Mutating an antibody Fv against a cyanobacterial ACP phosphodiesterase

The target is ACP phosphodiesterase from Cyanobacteriota: MNYLAHLYLSDGSPESMIGNLLGDFRKGLCEAQYSSAIRQGIVLHQQVDIFTDTHAIVRRSKQRMSPKFRRFAGIMLDVLYDHFLSKHWADYSQESLREFIDRAYDILLTHQAILPPLLQRAVPVMVDQDWLYSYRDLAGVDLTLRRIARRFKRETPLAQAIEELQNHYPALEADFQAFFPLLVQWVQEQPSEMTQNPTDNVHLS

The starting antibody Fv, numbered sequentially along each chain: VH: EVQLVESGGVLVKPGGSLKLSCAASGFSLEDSYNSWVRQTPEKRLEWVATISISNGRLYYTDDVKGRFTVSRDNARNNLFLQMSHLRSEDTGIYYCSRRERGPKKDFWGRGTTLTVSS VL: DIQMTQSPTSLSVSVGETVTITCRISENIFDGLAWYQQKEGKSPQLLVYAADNLADGVPSRFSGSGSGTQYSLKINSLQSEDFGNYYCQHIGNFIGTFGGGTKVEIK

Here is the predicted structure of the unmutated complex.
Amino acid sequence: MNYLAHLYLSDGSPESMIGNLLGDFRKGLCEAQYSSAIRQGIVLHQQVDIFTDTHAIVRRSKQRMSPKFRRFAGIMLDVLYDHFLSKHWADYSQESLREFIDRAYDILLTHQAILPPLLQRAVPVMVDQDWLYSYRDLAGVDLTLRRIARRFKRETPLAQAIEELQNHYPALEADFQAFFPLLVQWVQEQPSEMTQNPTDNVHLS
Amino acid sequence: EVQLVESGGVLVKPGGSLKLSCAASGFSLEDSYNSWVRQTPEKRLEWVATISISNGRLYYTDDVKGRFTVSRDNARNNLFLQMSHLRSEDTGIYYCSRRERGPKKDFWGRGTTLTVSS
Amino acid sequence: DIQMTQSPTSLSVSVGETVTITCRISENIFDGLAWYQQKEGKSPQLLVYAADNLADGVPSRFSGSGSGTQYSLKINSLQSEDFGNYYCQHIGNFIGTFGGGTKVEIK
């Protein structure tokens, strides 16, 4: 899952949203500096990724990708599933997509100083270029994949991945529609007190 | 049709105060990023202040913090720059700028000239 | 502070030549880089946003490229209306930093 889905699956608090975003930035991160609520968000992010990556439906989506894209299938589907979440947003929230995204941007900007340095620099660009809202159409998916591709030092097939996704679009959409409700239900069944990180219960501030 | 018209630029003595105005038409200021940008006599461009779309967050370049205030009157669709403790370094052409989300379009007014000279 | 170095400071070129202007930035800015054109007596106009996306109405002879810490603006087959000043800009906390500019003169 990519940024939008992780933000959506948070408990709606600023701390949970921040923690769920930080899950992708764990390398070099000193988690002890963060509140228990933020750390619970980091744990939830990891649990969501494990549930997603090990799920048979998601594996089926990855197997639809041709061998040229196989080692990038995870990145491609993370972006595409955020697109499908955006497309089907009304099925999952009474808050409009625009309102949710603006609230998420506000939370990130308000708490910018506590984010890792890489994310501190990324957040203003994300908000200015409206990355999260751009997922709603395939032009935004293409732009996002090209942006990710440019971060690699060597050429990757990601810059041309949009056509591969278009060739499998109805099947990938059906996979998302079968999968995402199961993920939402699974997350709702994970009370925050029951996320198991023994170090959270031992760490004293 | 989108228009931005700046006004209020004059000659001011150092230490003085001045309010610049920008009248916008053809769009709502609330629906865009609204900025003041100045150009020095040496043709250098400096972004001075911005009101963001979300929650009207205010951003200032460091050398104007505490001296300049950007504000917006949504009912009249006007952007303002209240300036105080003016310095000779504040001399320049002040542009009003509008930018949409995901900067598909960027509009600049013609500018208004401020001269700060003793 | 993010440092920006725009080069060259000026160019003298003939119509039909290809021009490249470079902007180096001290830190990764996640393609949050824009290019502006300013003709004499006019306000700046956006040419390129997000490193490589042309603004509406910009001729296809303009292109942006680059990533990370180095970006370029290319003008293929320069036309007489293309002379003027060019500026790169990054967005940082919505107070953008402009490069020093490049004056492009027709030889």

All structures and binding effects described here are computed predictions, not measurements.

Step 1 makes the heavy-chain mutation Arg57Tyr in CDR-H2, and it underperforms the starting design in silico. The arginine forms a salt bridge with target Asp106, rests against Leu109 and donates a hydrogen bond to Thr110. Tyrosine still hydrogen-bonds to that threonine and packs against it, but has no positive charge to offer the aspartate. The missing charge pair is a likely cause, although the light chain also loses contacts with target Arg146 and Arg150. The starting design remains the current lead.

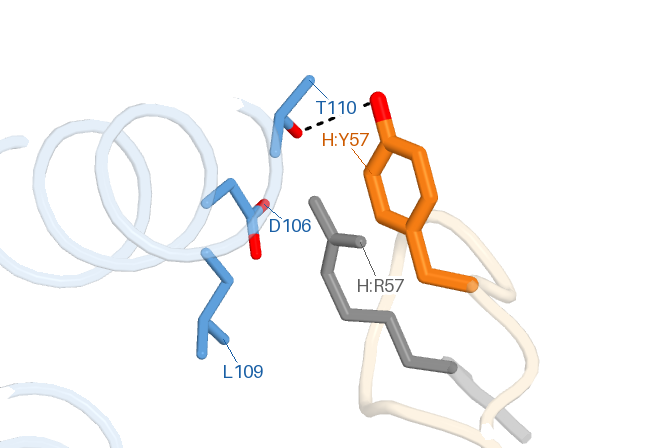
Heavy-chain Arg57Tyr beside target Asp106, Leu109 and Thr110, with the old side chain in gray, the new one in orange and target residues in blue. These views use one predicted model apiece and draw its polar contacts as dashes; the text counts only contacts that most of the models share.

Step 2, heavy-chain Pro103His in CDR-H3, is predicted to be neutral. Proline lies against target Gln129, whereas histidine finds no lasting partner. Elsewhere, light-chain Asn93 gains packing on target Pro124, and light-chain Ser67 loses a hydrogen bond to the backbone of target Arg150. Either these changes offset each other or the proline contact matters little. The mutation is not kept.

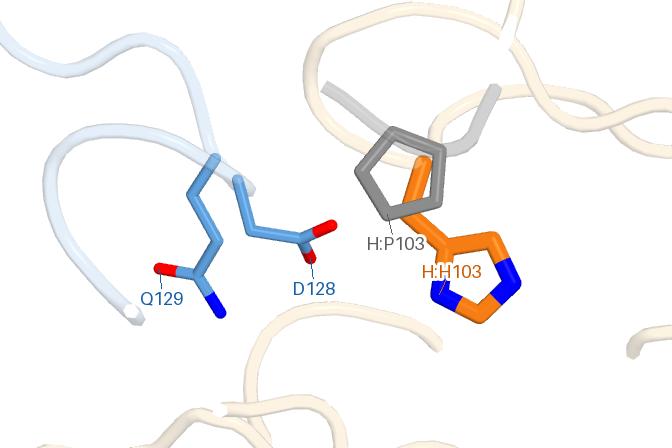
Heavy-chain Pro103His with target Asp128 and Gln129.

In step 3, heavy-chain Tyr33Phe in CDR-H1 is predicted to be beneficial. Tyrosine only grazes target Val127 and Asp128, while phenylalanine packs against Asp128. The two side chains differ by a single hydroxyl, and removing it plausibly lets the ring settle closer without burying a polar group that lacks a partner. This variant becomes the current lead.

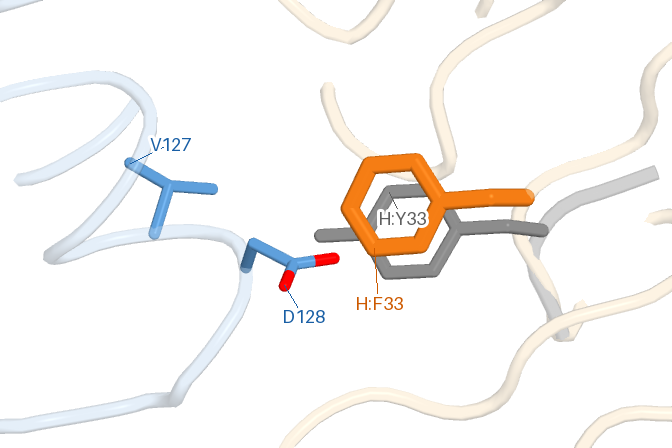
Heavy-chain Tyr33Phe with target Val127 and Asp128.

Step 4 combines light-chain Asn28Leu and Asp31Tyr in CDR-L1 with Ile91Asp in CDR-L3, and the variant underperforms severely in silico. It has no reliably predicted binding arrangement, so only the old contacts can guide us. Asn28 brushes target Arg121, Asp31 forms a salt bridge with target Arg150, and Ile91 packs on target Asp128. Tyrosine cannot preserve the charge pair, and an aspartate at 91 would place one negative charge beside another. Both are reasonable suspects, but the mutations are not tested separately. All three are discarded.

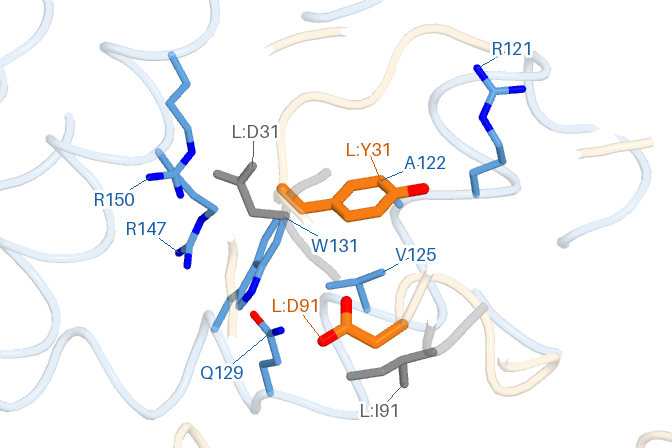
Light-chain Asp31Tyr and Ile91Asp with target residues including Arg121, Val125, Gln129 and Arg150.

Step 5 brings together heavy-chain Tyr59Ser in CDR-H2 and light-chain Phe30His and Asp31Arg in CDR-L1, a set predicted to be strongly deleterious. The complex cannot be modelled with confidence. In the current lead, heavy-chain Tyr59 makes only glancing contact with target Leu109, but light-chain Phe30 packs on target Leu118, Arg121, Ala122 and Trp131. Histidine is more polar and probably less suited to that largely hydrophobic patch. Arginine at light-chain 31 would also turn attraction to target Arg150 into repulsion. Blame cannot be divided, and the current lead stands.

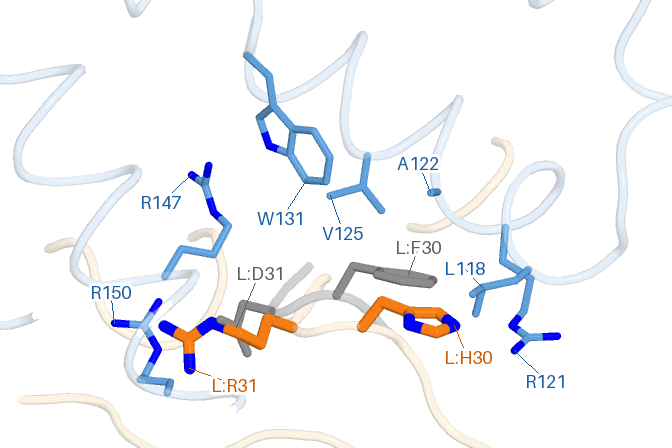
Light-chain Phe30His and Asp31Arg, laid onto the current lead's pose, with target residues including Leu118, Trp131 and Arg150.

Step 6 changes CDR-L1 with light-chain Asn28Arg, Phe30Val and Gly32Asn, and together they underperform in silico. Arg28 makes no persistent contact, and Val30 keeps only a faint touch on target Arg121, giving up the broad packing of the ring. Asn32 does pack on target Val125, which glycine merely approached. Meanwhile, light-chain Ile91 loses its packing on target Asp128, and heavy-chain Arg57 loses a hydrogen bond to the backbone of target Asp106. The vacated hydrophobic patch may explain the decline, but crowding at position 32 could also contribute. None of the mutations is retained.

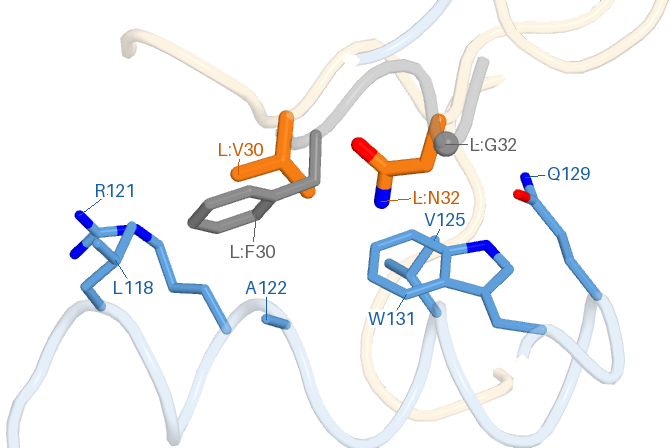
Light-chain Phe30Val and Gly32Asn with target Leu118, Arg121, Ala122, Val125, Gln129 and Trp131.

In step 7, heavy-chain Tyr59Phe and Arg101Ser accompany light-chain Phe30Trp, and the predicted effect is highly deleterious. No dependable model of the complex emerges. Heavy-chain Arg101, in CDR-H3, normally forms a salt bridge with target Asp102 and packs on Arg98 and Asp130. Serine would relieve its closeness to the like-charged Arg98, but is short and cannot form the salt bridge. Tryptophan at light-chain 30 may be too bulky for its site, while heavy-chain 59 has little contact to lose. These remain inferences, and the set is dropped.

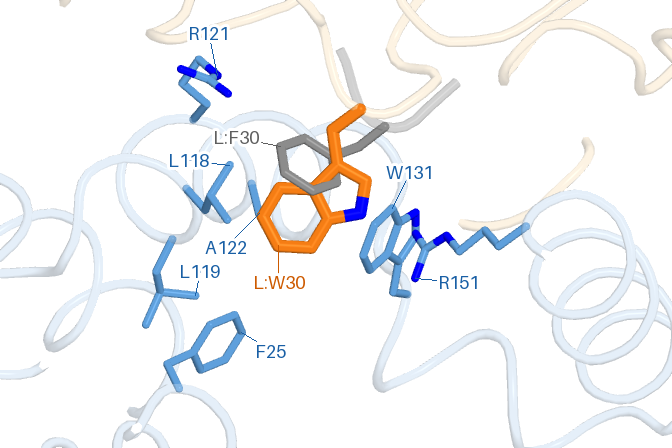
Light-chain Phe30Trp with target residues including Leu118, Arg121, Ala122 and Trp131.

Step 8, light-chain Phe94Leu in CDR-L3, is predicted to be deleterious. Phenylalanine packs on target Leu109, Pro124, Val127 and Asp128. Leucine keeps these contacts except for Val127. That loss may matter in this setting, but a single substitution cannot establish what the position requires. The current lead is unchanged.

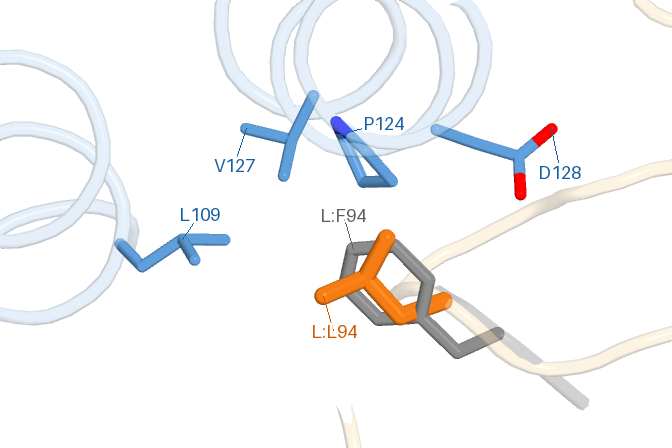
Light-chain Phe94Leu with target Leu109, Pro124, Val127 and Asp128.

Step 9 joins heavy-chain Pro103Ala with light-chain Gly92Ser and Phe94Ser, both in CDR-L3, and the combination outperforms the current lead in silico. Heavy-chain Pro103 has no stable contact in that design, whereas alanine forms a backbone-to-backbone hydrogen bond with target Asp128. Replacing proline frees the backbone, although histidine made no such bond in step 2. Light-chain Ser92 loses glycine's faint contact with target Pro124, and Ser94 only skims target Leu109, Gln112 and Pro124. Heavy-chain Arg101 also stops packing on target Asp130, and light-chain Asp52 loses its salt bridge with target Arg146.

With so much contact lost, the gain is not fully explained. The new hydrogen bond may help, but no single mutation can take the credit. Evidently light-chain 94 need not be aromatic in this combination. All three mutations are carried forward into the new current lead.

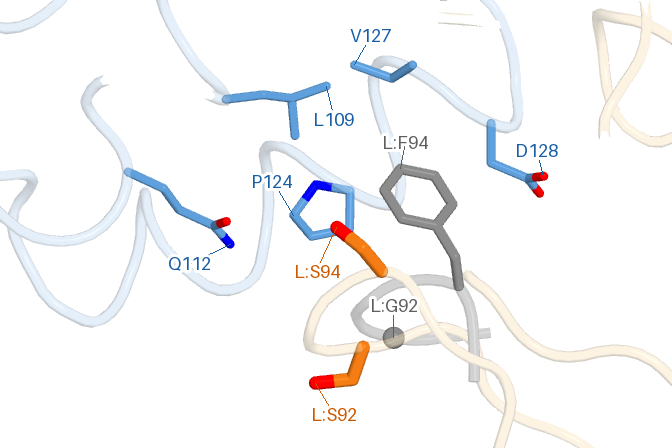
Light-chain Phe94Ser and Gly92Ser with target Leu109, Gln112, Pro124, Val127 and Asp128.

Step 10 introduces light-chain Gly32Tyr, which underperforms by a wide margin in silico. Where glycine scarcely reaches target Val125 and Gln129, tyrosine packs on both and on Asp128, and further packing appears elsewhere. However, target Asp128 loses its salt bridge with heavy-chain Arg99 and its backbone hydrogen bond with heavy-chain Ala103. The ring seems to wedge in and displace CDR-H3, so added packing comes at the expense of specific polar interactions. Glycine stays.

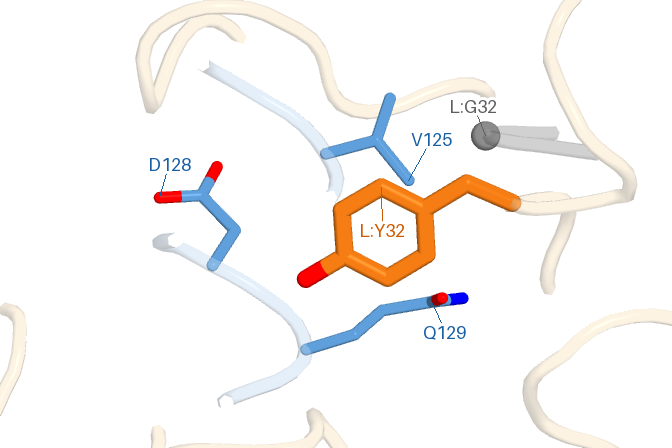
Light-chain Gly32Tyr with target Val125, Asp128 and Gln129.

For step 11, light-chain Asn93Ala in CDR-L3, the predicted effect is neutral. Asparagine only brushes target Pro124. Alanine forms a backbone-to-backbone hydrogen bond with that proline and packs on it and Val127, while neighbouring light-chain Ser92 gains packing too. In exchange, heavy-chain Ala103 and light-chain Ile91 lose their contacts with target Asp128, and light-chain Asn28 loses its backbone hydrogen bond to target Arg121. The gains and losses appear to cancel, and the mutation is not adopted.

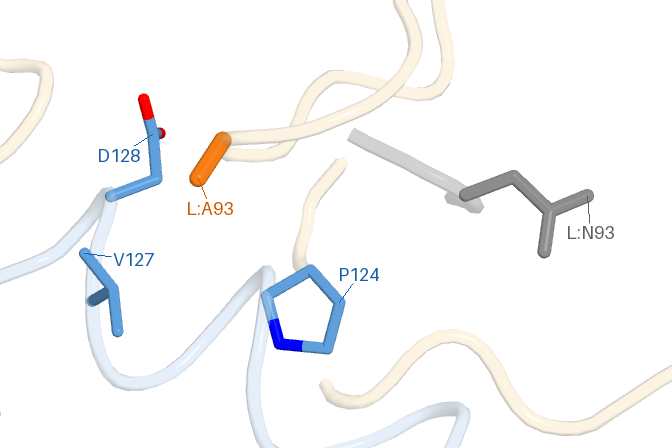
Light-chain Asn93Ala with target Pro124, Val127 and Asp128, the old binder laid onto the new pose.

Step 12 tests heavy-chain Arg57Phe, and it is predicted to be strongly deleterious. Phenylalanine packs on target Asp106, Leu109 and Thr110, but loses arginine's salt bridge with Asp106 and its hydrogen bonds to the Asp106 backbone and Thr110. Together with step 1, this suggests that the site favors a positive charge and hydrogen-bond donors over a ring. Tyrosine's hydroxyl may explain its smaller penalty, though it was tested in a different background. Arginine is retained.

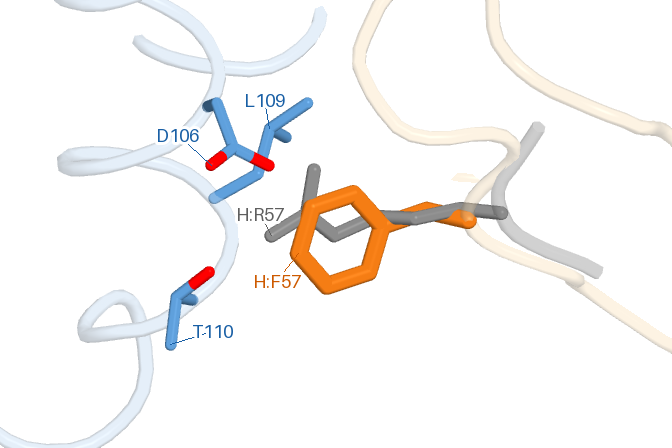
Heavy-chain Arg57Phe with target Asp106, Leu109 and Thr110.

Step 13 combines heavy-chain Ile53Pro and Ser54Lys in CDR-H2 with light-chain Gly96Ile in CDR-L3, and the variant underperforms badly in silico. Its placement on the target is too uncertain to interpret. Neither Ile53 nor Gly96 has a regular target contact, and Ser54 sits just within reach of target Tyr105, Asp106, Leu109 and Val127. Lysine might crowd that space, and adding a proline or removing a glycine might reshape a loop. The current lead stays as it is.

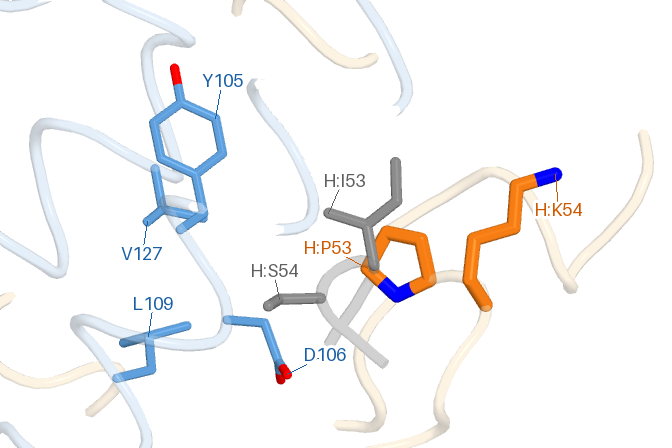
Heavy-chain Ser54Lys and Ile53Pro, laid onto the current lead's pose, with target Tyr105, Asp106, Leu109 and Val127.

In step 14, light-chain Ile29Met in CDR-L1 is predicted to be deleterious. Both side chains make only marginal contact with target Val125, so the contacts do not explain the result. Isoleucine may support the loop's shape better, and it is kept.

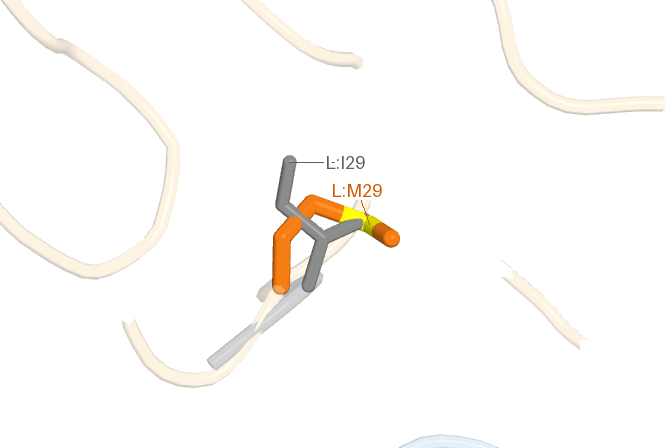
Light-chain Ile29Met, with no target residue close enough to be drawn.

The best design overall comes from step 9 and carries heavy-chain Tyr33Phe and Pro103Ala with light-chain Gly92Ser and Phe94Ser. It far outperforms the starting design in silico, and its interface is predicted with confidence.

Its sequence is: VH: EVQLVESGGVLVKPGGSLKLSCAASGFSLEDSFNSWVRQTPEKRLEWVATISISNGRLYYTDDVKGRFTVSRDNARNNLFLQMSHLRSEDTGIYYCSRRERGAKKDFWGRGTTLTVSS VL: DIQMTQSPTSLSVSVGETVTITCRISENIFDGLAWYQQKEGKSPQLLVYAADNLADGVPSRFSGSGSGTQYSLKINSLQSEDFGNYYCQHISNSIGTFGGGTKVEIK

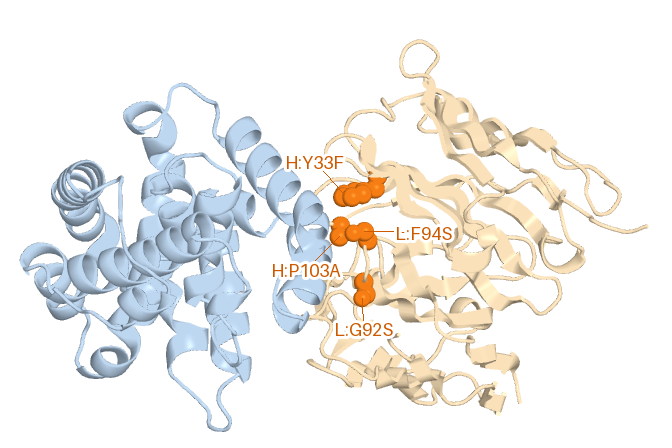
The final complex, with the target in pale blue, the binder in pale orange and side chains that differ from the start as orange spheres.

On this mostly helical site, the predictions favor a binder that surrounds target Asp128. Heavy-chain Arg99 supplies a salt bridge, heavy-chain Gly102 and Ala103 provide backbone hydrogen bonds, and heavy-chain Phe33 and light-chain Ile91 add nonpolar packing. They also favor arginine at heavy-chain 57, facing target Asp106 and Thr110. Other charge pairs in the model link heavy-chain Arg101 to target Asp102, light-chain Glu27 to target Arg121, and light-chain Asp31 and Asp52 to target Arg150. Phenylalanine at light-chain 30 appears well suited to the patch around target Leu118, Ala122 and Trp131, although it was only ever replaced alongside other mutations.

The predictions favor keeping glycine at light-chain 32 and isoleucine at light-chain 29, and they accept serine at light-chain 92 and 94 together with heavy-chain Ala103. They argue against trading charge pairs for aromatic packing and against bulk that pushes CDR-H3 away from target Asp128. Less certainly, they also disfavor placing like charges opposite target Asp128 or Arg150.